Designing a minibinder against a Pseudonocardia flavin reductase

The target is a flavin reductase family protein from Pseudonocardia. Its binding site spans helices, strands and loops, mixing charged side chains with hydrophobic ones and exposed backbone.

Target sequence: MSAAGRSLHAVDAIVEDARVDVLFRQAMGRLASGVVIVTCYVDDRPWGITATACCSISVDPPLLLVSLKSSTVSASAIQRTGRFGVSLLGARALDAAKFASRPGQPKFIDDYCTPCEPEGASATPIVRHAAAHVDCAVNQAHPAADHLLFIGEVHAVLLQSADRPLVYCSQSYHGLDALGEQEQRS

Starting binder, 93 residues: MKISKETLDELEFKLRYLFSEIRSNPDDDVKAEKEYDKFQSYVAEVHNKYPDDKALRELKYSLEEIPFFTAKEYVEFANENEERFLELVEKMR

This is the structural model for those sequences.
Amino acid sequence: MSAAGRSLHAVDAIVEDARVDVLFRQAMGRLASGVVIVTCYVDDRPWGITATACCSISVDPPLLLVSLKSSTVSASAIQRTGRFGVSLLGARALDAAKFASRPGQPKFIDDYCTPCEPEGASATPIVRHAAAHVDCAVNQAHPAADHLLFIGEVHAVLLQSADRPLVYCSQSYHGLDALGEQEQRS
Amino acid sequence: MKISKETLDELEFKLRYLFSEIRSNPDDDVKAEKEYDKFQSYVAEVHNKYPDDKALRELKYSLEEIPFFTAKEYVEFANENEERFLELVEKMR
């Protein structure tokens, strides 16, 4: 009897004819990510684009990174002003996340922001229902293919009442439950 | 400063080409994104030359997106926006 009744799938073992760019997109879709809106001012109005390419770099000095396509209005505005905000979204900000992620409309987020105070602490727009907001000055901007990697030095932080984090995974938005808590309830 | 006829003809051609490619490739996320990114970059270049044209600025502002948009989402975008974007190009003439 031969081993012919068992075979390895090419996808399971070795990628030989599959396009690496297609498989890379699929792999990245399996990475659950927190959702942010990167904020700035465009034409003196709040502007924001949804992103998942955000991470901390260091605490001292306090640095974070966001990645944006270099051809975007956001990238141009941030390079020009030297400032950007990052609103870390909770689940109640889902509508803002959806609005700021889709092409077809200019990304003016006035209706999704905390009302601006003239004497306000933040130099950048703050998304309503953000669990946190980080106000940055651009420290460095590095090109990487068709993107710019903005490293921001954090100048101000706003923390707000926690909501469940907004998570993006498998091309959709999700809430989050702690696994240990679910197991106890069973 | 007015955008030349040659530039507007090229912009309209590239816009129609983008929507044609999106609709012809409704299951190829990578192809749709590559064509979208090429068009977005071209619009940004034209906008840099003609920053005061309001219709061009609206077109540029309307192209903001997140990465890894699906081919199906690009088809929806094309269906929702093609007529309005062609009207914007006409306003630039």
């Amino acid at each position: 009897m031969s081993a012919a009744g068992r075979s390895l799938h090419a996808v399971d073992a070795i990628v030989e004819d599959a396009r690496v760019d297609v498989l890379f997109r699929q792999a990245m879709g399996r990475l659950a990510s927190g959702v942010v809106i990167v904020t700035c001012y465009v034409d003196d109005r709040p502007w924001g684009i949804t992103a998942t390419a955000c991470c901390s770099i260091s605490v001292d000095p306090p640095l974070l990174l966001v990645s944006l396509k270099s051809s975007t209005v956001s990238a141009s505005a941030i390079q020009r002003t030297g400032r950007f905000g990052v609103s870390l979204l909770g689940a109640r900000a889902l509508d803002a996340a959806k609005f700021a992620s889709r092409p077809g409309q200019p990304k003016f987020i006035d209706d999704y922001c905390t009302p601006c105070e003239p004497e306000g602490a933040s130099a950048t727009p703050i998304v309503r229902h953000a669990a946190a907001h980080v106000d940055c000055a651009v420290n460095q901007a590095h090109p990487a293919a068709d993107h710019l990697l903005f490293i921001g030095e954090v100048h101000a932080v706003l923390l707000q009442s926690a909501d469940r984090p907004l998570v993006y995974c498998s091309q959709s938005y999700h809430g989050l439950d702690a696994l240990g808590e679910q197991e106890q309830r069973s | 400063m007015k955008i030349s006829k040659e530039t507007l003809d090229e912009l309209e051609f590239k816009l129609r080409y983008l929507f044609s490619e999106i609709r012809s490739n409704p299951d190829d996320d990578v192809k749709a994104e590559k064509e979208y990114d090429k068009f977005q970059s071209y619009v940004a270049e034209v906008h840099n030359k003609y920053p005061d044209d309001k219709a061009l600025r609206e077109l540029k502002y309307s192209l903001e997106e997140i990465p890894f948009f699906t081919a199906k989402e690009y088809v929806e975008f094309a269906n929702e926006n093609e007529e309005r974007f062609l009207e914007l190009v006409e306003k630039m003439r």

All structures and binding effects here are computed rather than measured, and may be mistaken. Each candidate carries swaps in the binder and is compared with the working design, the best so far.

1. The first candidate swaps S to P at position 4 and F to L at position 69. S4 has no steady target contact, while F69 rests against target R102 and P103. The pair appears to leave predicted binding unchanged and is not kept. L69 retains P103 and the backbone hydrogen bond to target R25, so a smaller hydrophobic group seems sufficient.

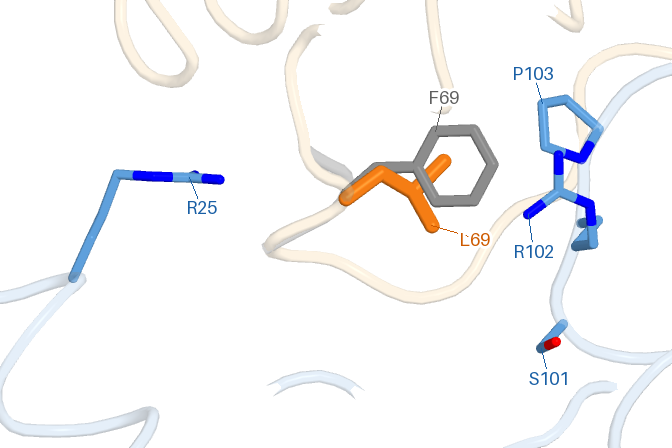
F to L at position 69 near target R25, R102 and P103, with the old side chain gray, the new one orange and target residues blue. Each close-up shows one of several predicted models, with close polar atoms joined by dashes; the text goes by what most predictions agree on, which may be fewer bonds.

2. Next come F to A at position 68 and N to M at position 81. F68 lies against target R25 and hydrogen-bonds to it through the backbone; N81 grazes target G104. With these swaps, the predicted verdict is weaker binding. M81 settles against G104, but A68 hardly reaches R25. Losing the ring may be the cost, though neither swap is tested alone.

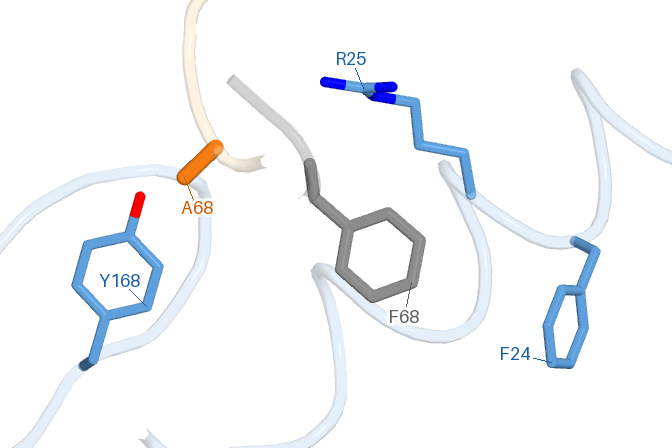
F to A at position 68, with target F24, R25 and Y168.

3. This candidate swaps Y to N at position 61 and F to Y at position 68, beside target R25. Y61 nestles among target V42, W47, V73, P106 and F108 and hydrogen-bonds to D43. Predicted binding falls far below the working design. Y68 preserves the R25 contacts, whereas N61 reaches only W47 and P106. The likelier cause is a small polar residue underfilling a hydrophobic patch.

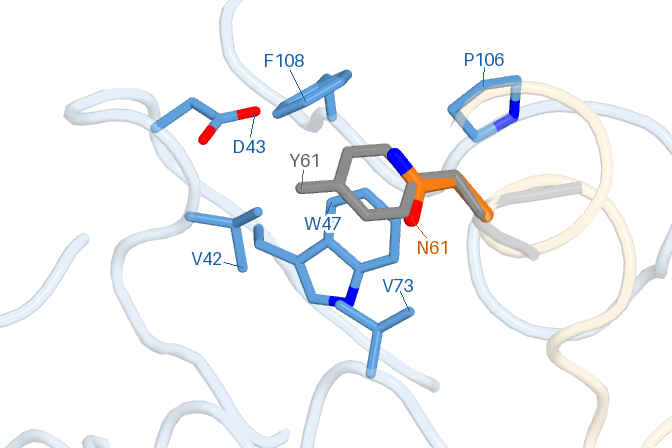
Y to N at position 61, with target V42, D43, W47, V73, P106 and F108.

4. Here the swaps are E to Q at position 33 and F to L at position 68. E33 forms salt bridges with target R25 and K69, and F68 also touches R25. Together they appear to impair predicted binding. Q33 offers only a hydrogen bond to R25, while L68 keeps the contacts of F68. Either the lost charge or the lost ring could be responsible.

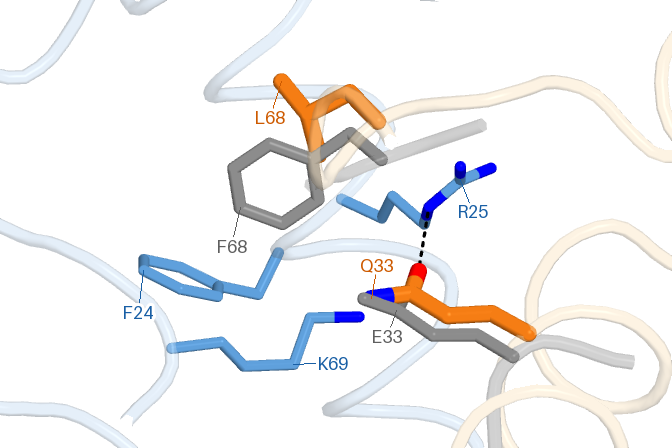
E to Q at position 33 and F to L at position 68, with target F24, R25 and K69.

5. The next swap is K to Y at position 60, where the helical lysine leans on target V73. Once it is introduced, the prediction is improved binding, and this becomes the working design. Y60 still touches V73 and adds hydrogen bonds to the backbone of target S71, T72 and V73. An uncharged side chain plausibly suits this uncharged stretch better.

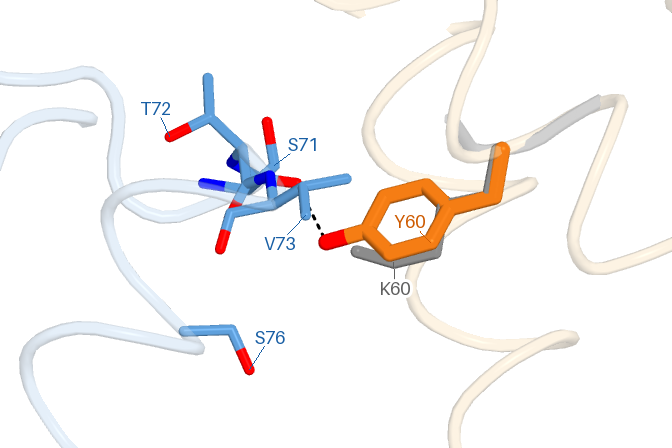
K to Y at position 60, with target S71, T72, V73 and S76.

6. This candidate combines E to A at position 65 with F to L at position 69. Both old residues touch target P103; E65 also pairs with target K69, and F69 meets R102. Predicted binding goes up, and both swaps carry forward. A65 and L69 keep P103, the salt bridge to K69 disappears, and binder E64 gains a backbone hydrogen bond to target K107. Candidate 1 hints that A65 matters more, perhaps by letting the loop settle.

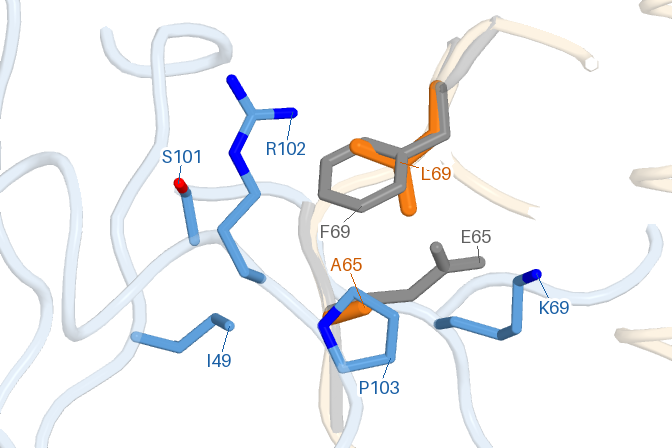
E to A at position 65 and F to L at position 69, with target K69, R102 and P103.

7. Now comes I to D at position 66. This loop isoleucine touches target T50 and S101, and its backbone hydrogen-bonds to that of S101. The swap appears to have no effect on predicted binding and is set aside. D66 gives up T50 but holds the backbone bond, suggesting that the main chain does the work here.

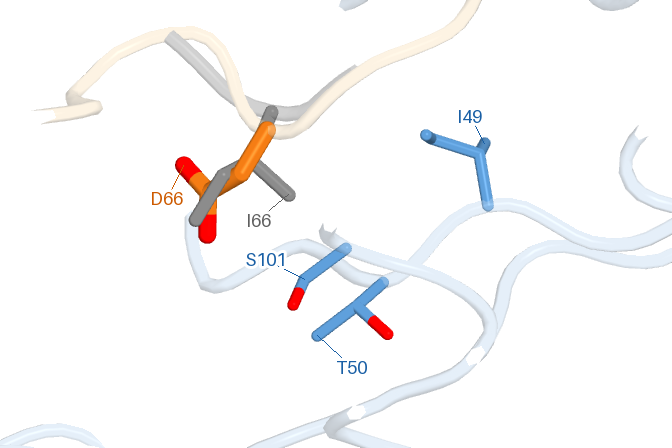
I to D at position 66, with target I49, T50 and S101.

8. The swaps are E to R at position 33 and S to N at position 62. E33 pairs with target R25, while S62 bonds backbone to backbone with target G104. With both in place, the predicted verdict is no real change. R33 loses the salt bridge, and N62 adds a hydrogen bond to the backbone of target Q105. These effects may cancel, or both may be small.

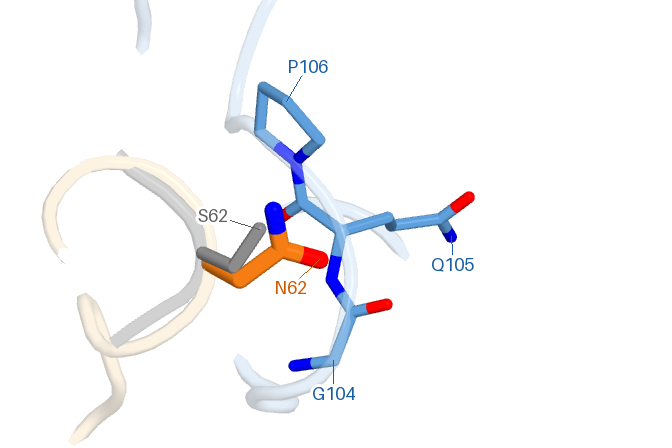
S to N at position 62, with target G104, Q105 and P106.

9. This candidate swaps S to A at position 41 and I to G at position 66. S41 skims target S71, and I66 sits against target T50 and S101. Predicted binding rises, making this the working design. A41 remains peripheral, G66 keeps the backbone bond to S101, and binder P67 now meets target A51. Glycine may ease the loop's fit, or alanine may steady its helix; the pairing leaves this open.

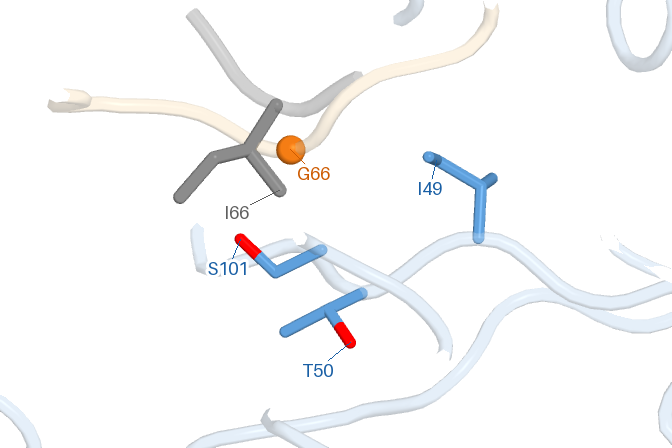
I to G at position 66, with target I49, T50 and S101.

10. Next are E to R at position 64 and E to D at position 80. E64 tucks against target I49 and T72 and hydrogen-bonds to W47, S74 and the backbone of V73 and S74. E80 pairs with target R102. The swaps appear to impair predicted binding severely. R64 makes only glancing contacts, and D80 makes no steady one. A long, positive side chain probably cannot replace a carboxylate in this nest of hydrogen-bond donors.

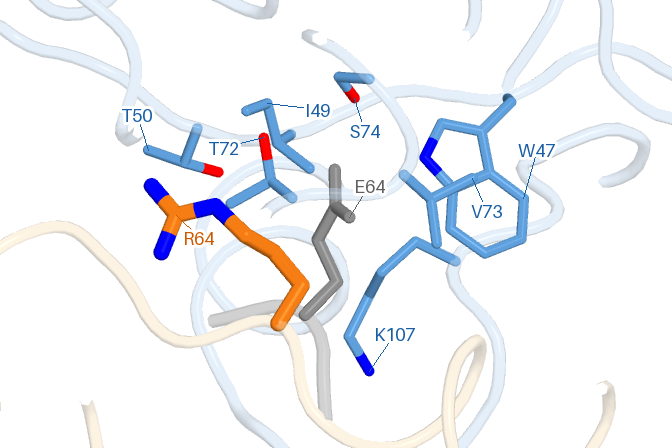
E to R at position 64, with target W47, I49, T72, V73, S74 and K107.

11. The swap here is Y to I at position 60, where tyrosine bonds to the backbone of target S71 through V73. If it is introduced, binding is expected to stay about level, so Y60 remains. I60 only brushes S71 and V73. The gain in candidate 5 may therefore owe more to removing lysine than to adding hydrogen bonds.

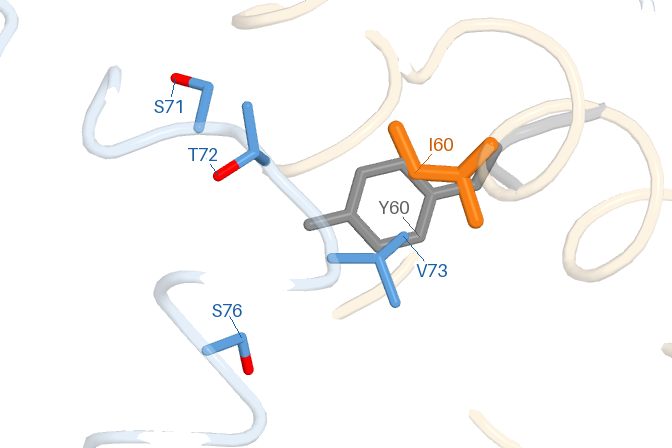
Y to I at position 60, with target S71, T72, V73 and S76.

12. This candidate swaps G to S at position 66 and E to Q at position 80. G66 bonds to the backbone of target S101, and E80 forms a salt bridge with target R102. Predicted binding is flat against the working design. S66 keeps its bond and adds another to the backbone of target T50, while Q80 loses contact. That salt bridge looks dispensable, which points to R64 as the problem in candidate 10.

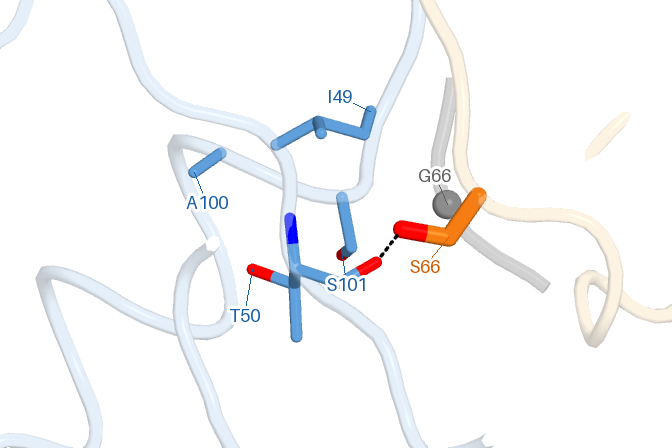
G to S at position 66, with target T50, A100 and S101.

13. Now come Y to T at position 61 and G to L at position 66. Y61 covers the hydrophobic patch around target W47, and G66 bonds to target S101. The pair appears to weaken predicted binding greatly. T61 loses target V42, D43 and F108, while L66 adds contact with target T50 and Y168. As in candidate 3, shrinking Y61 is the main suspect, though leucine may also disturb the loop.

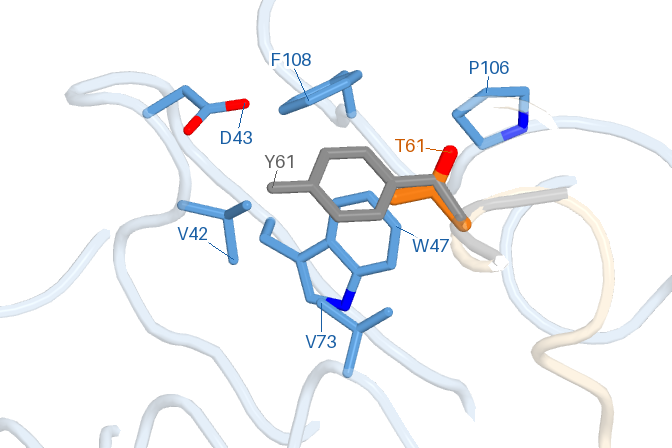
Y to T at position 61, with target V42, D43, W47, V73, P106 and F108.

14. The swaps are D to S at position 29 and R to Q at position 84. D29 pairs with target R25 and hydrogen-bonds to Q171; R84 bonds to the backbone of target G104. With both introduced, the prediction is essentially no change. S29 and Q84 lose these bonds, which may contribute little because water competes well for such polar partners.

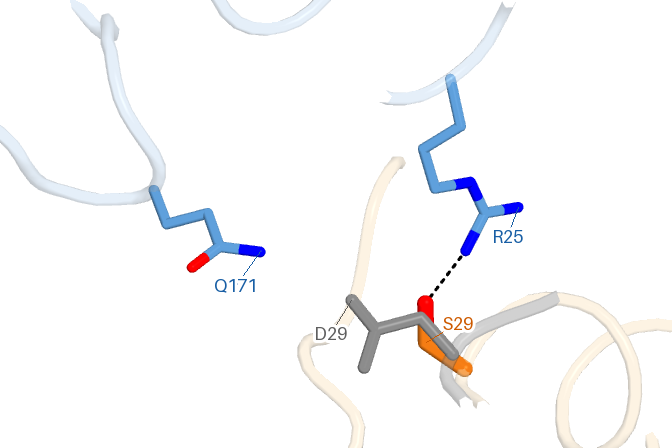
D to S at position 29, with target R25 and Q171.

15. This candidate swaps D to Y at position 37 and N to Y at position 81. D37 pairs with target K69 but lies near the like-charged D146, and N81 touches target G104. Predicted binding holds level with the working design. Y37 rests on K69, and Y81 on G104 and Q105. Relief from repulsion and added packing may offset the lost salt bridge.

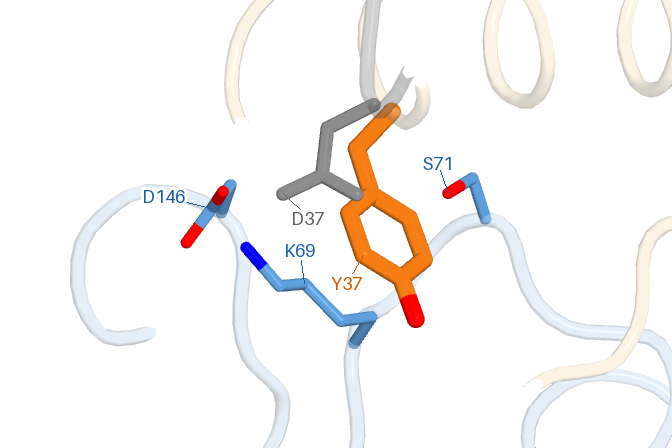
D to Y at position 37, with target K69, S71 and D146.

16. Here the swaps are E to Q at position 33 and E to D at position 64. E33 pairs with target R25 and K69, and E64 bonds to target W47, V73 and S74. They appear to have little effect on predicted binding and are not kept. D64 preserves those hydrogen bonds, so a shorter carboxylate seems adequate. Q33 loses its salt bridges without evident cost, casting suspicion on L68 in candidate 4.

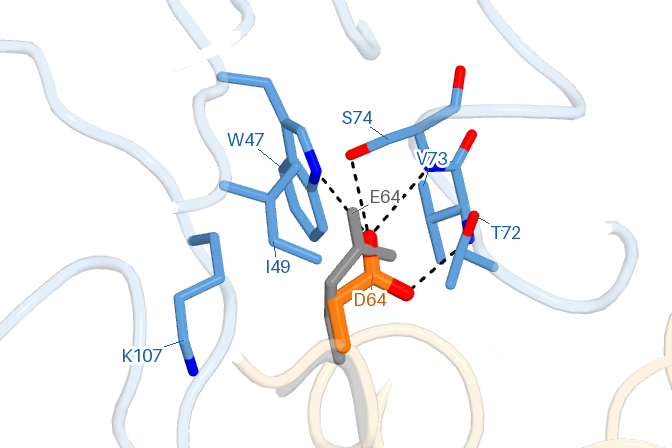
E to D at position 64, with target W47, I49, T72, V73, S74 and K107.

The best design is candidate 9, which accumulates A41, Y60, A65, G66 and L69. It is predicted to bind far better than the start, with a confidently modelled interface.

Final sequence: MKISKETLDELEFKLRYLFSEIRSNPDDDVKAEKEYDKFQAYVAEVHNKYPDDKALRELYYSLEAGPFLTAKEYVEFANENEERFLELVEKMR

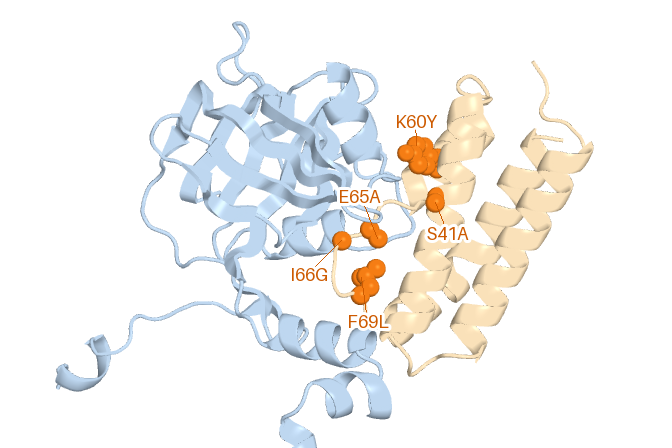
The final complex, with the target pale blue, the binder pale orange and side chains that differ from the start as orange spheres.

The predictions favor an interface built around binder positions 61 and 64: a tyrosine covering target V42, W47, V73, P106 and F108, and a carboxylate, E or D, accepting hydrogen bonds from target W47, V73 and S74. They also favor F68 against target R25 and M28, an uncharged Y or I at position 60, and a compact loop with A65 and G66 or S66, its backbone bonded to target S101. Leucine suffices at position 69.

Salt bridges from binder positions 29, 33, 37 and 80 look negotiable. The swaps to avoid are small residues at 61, arginine at 64 and loss of the ring at 68, although each is inferred from candidates that also carry another swap.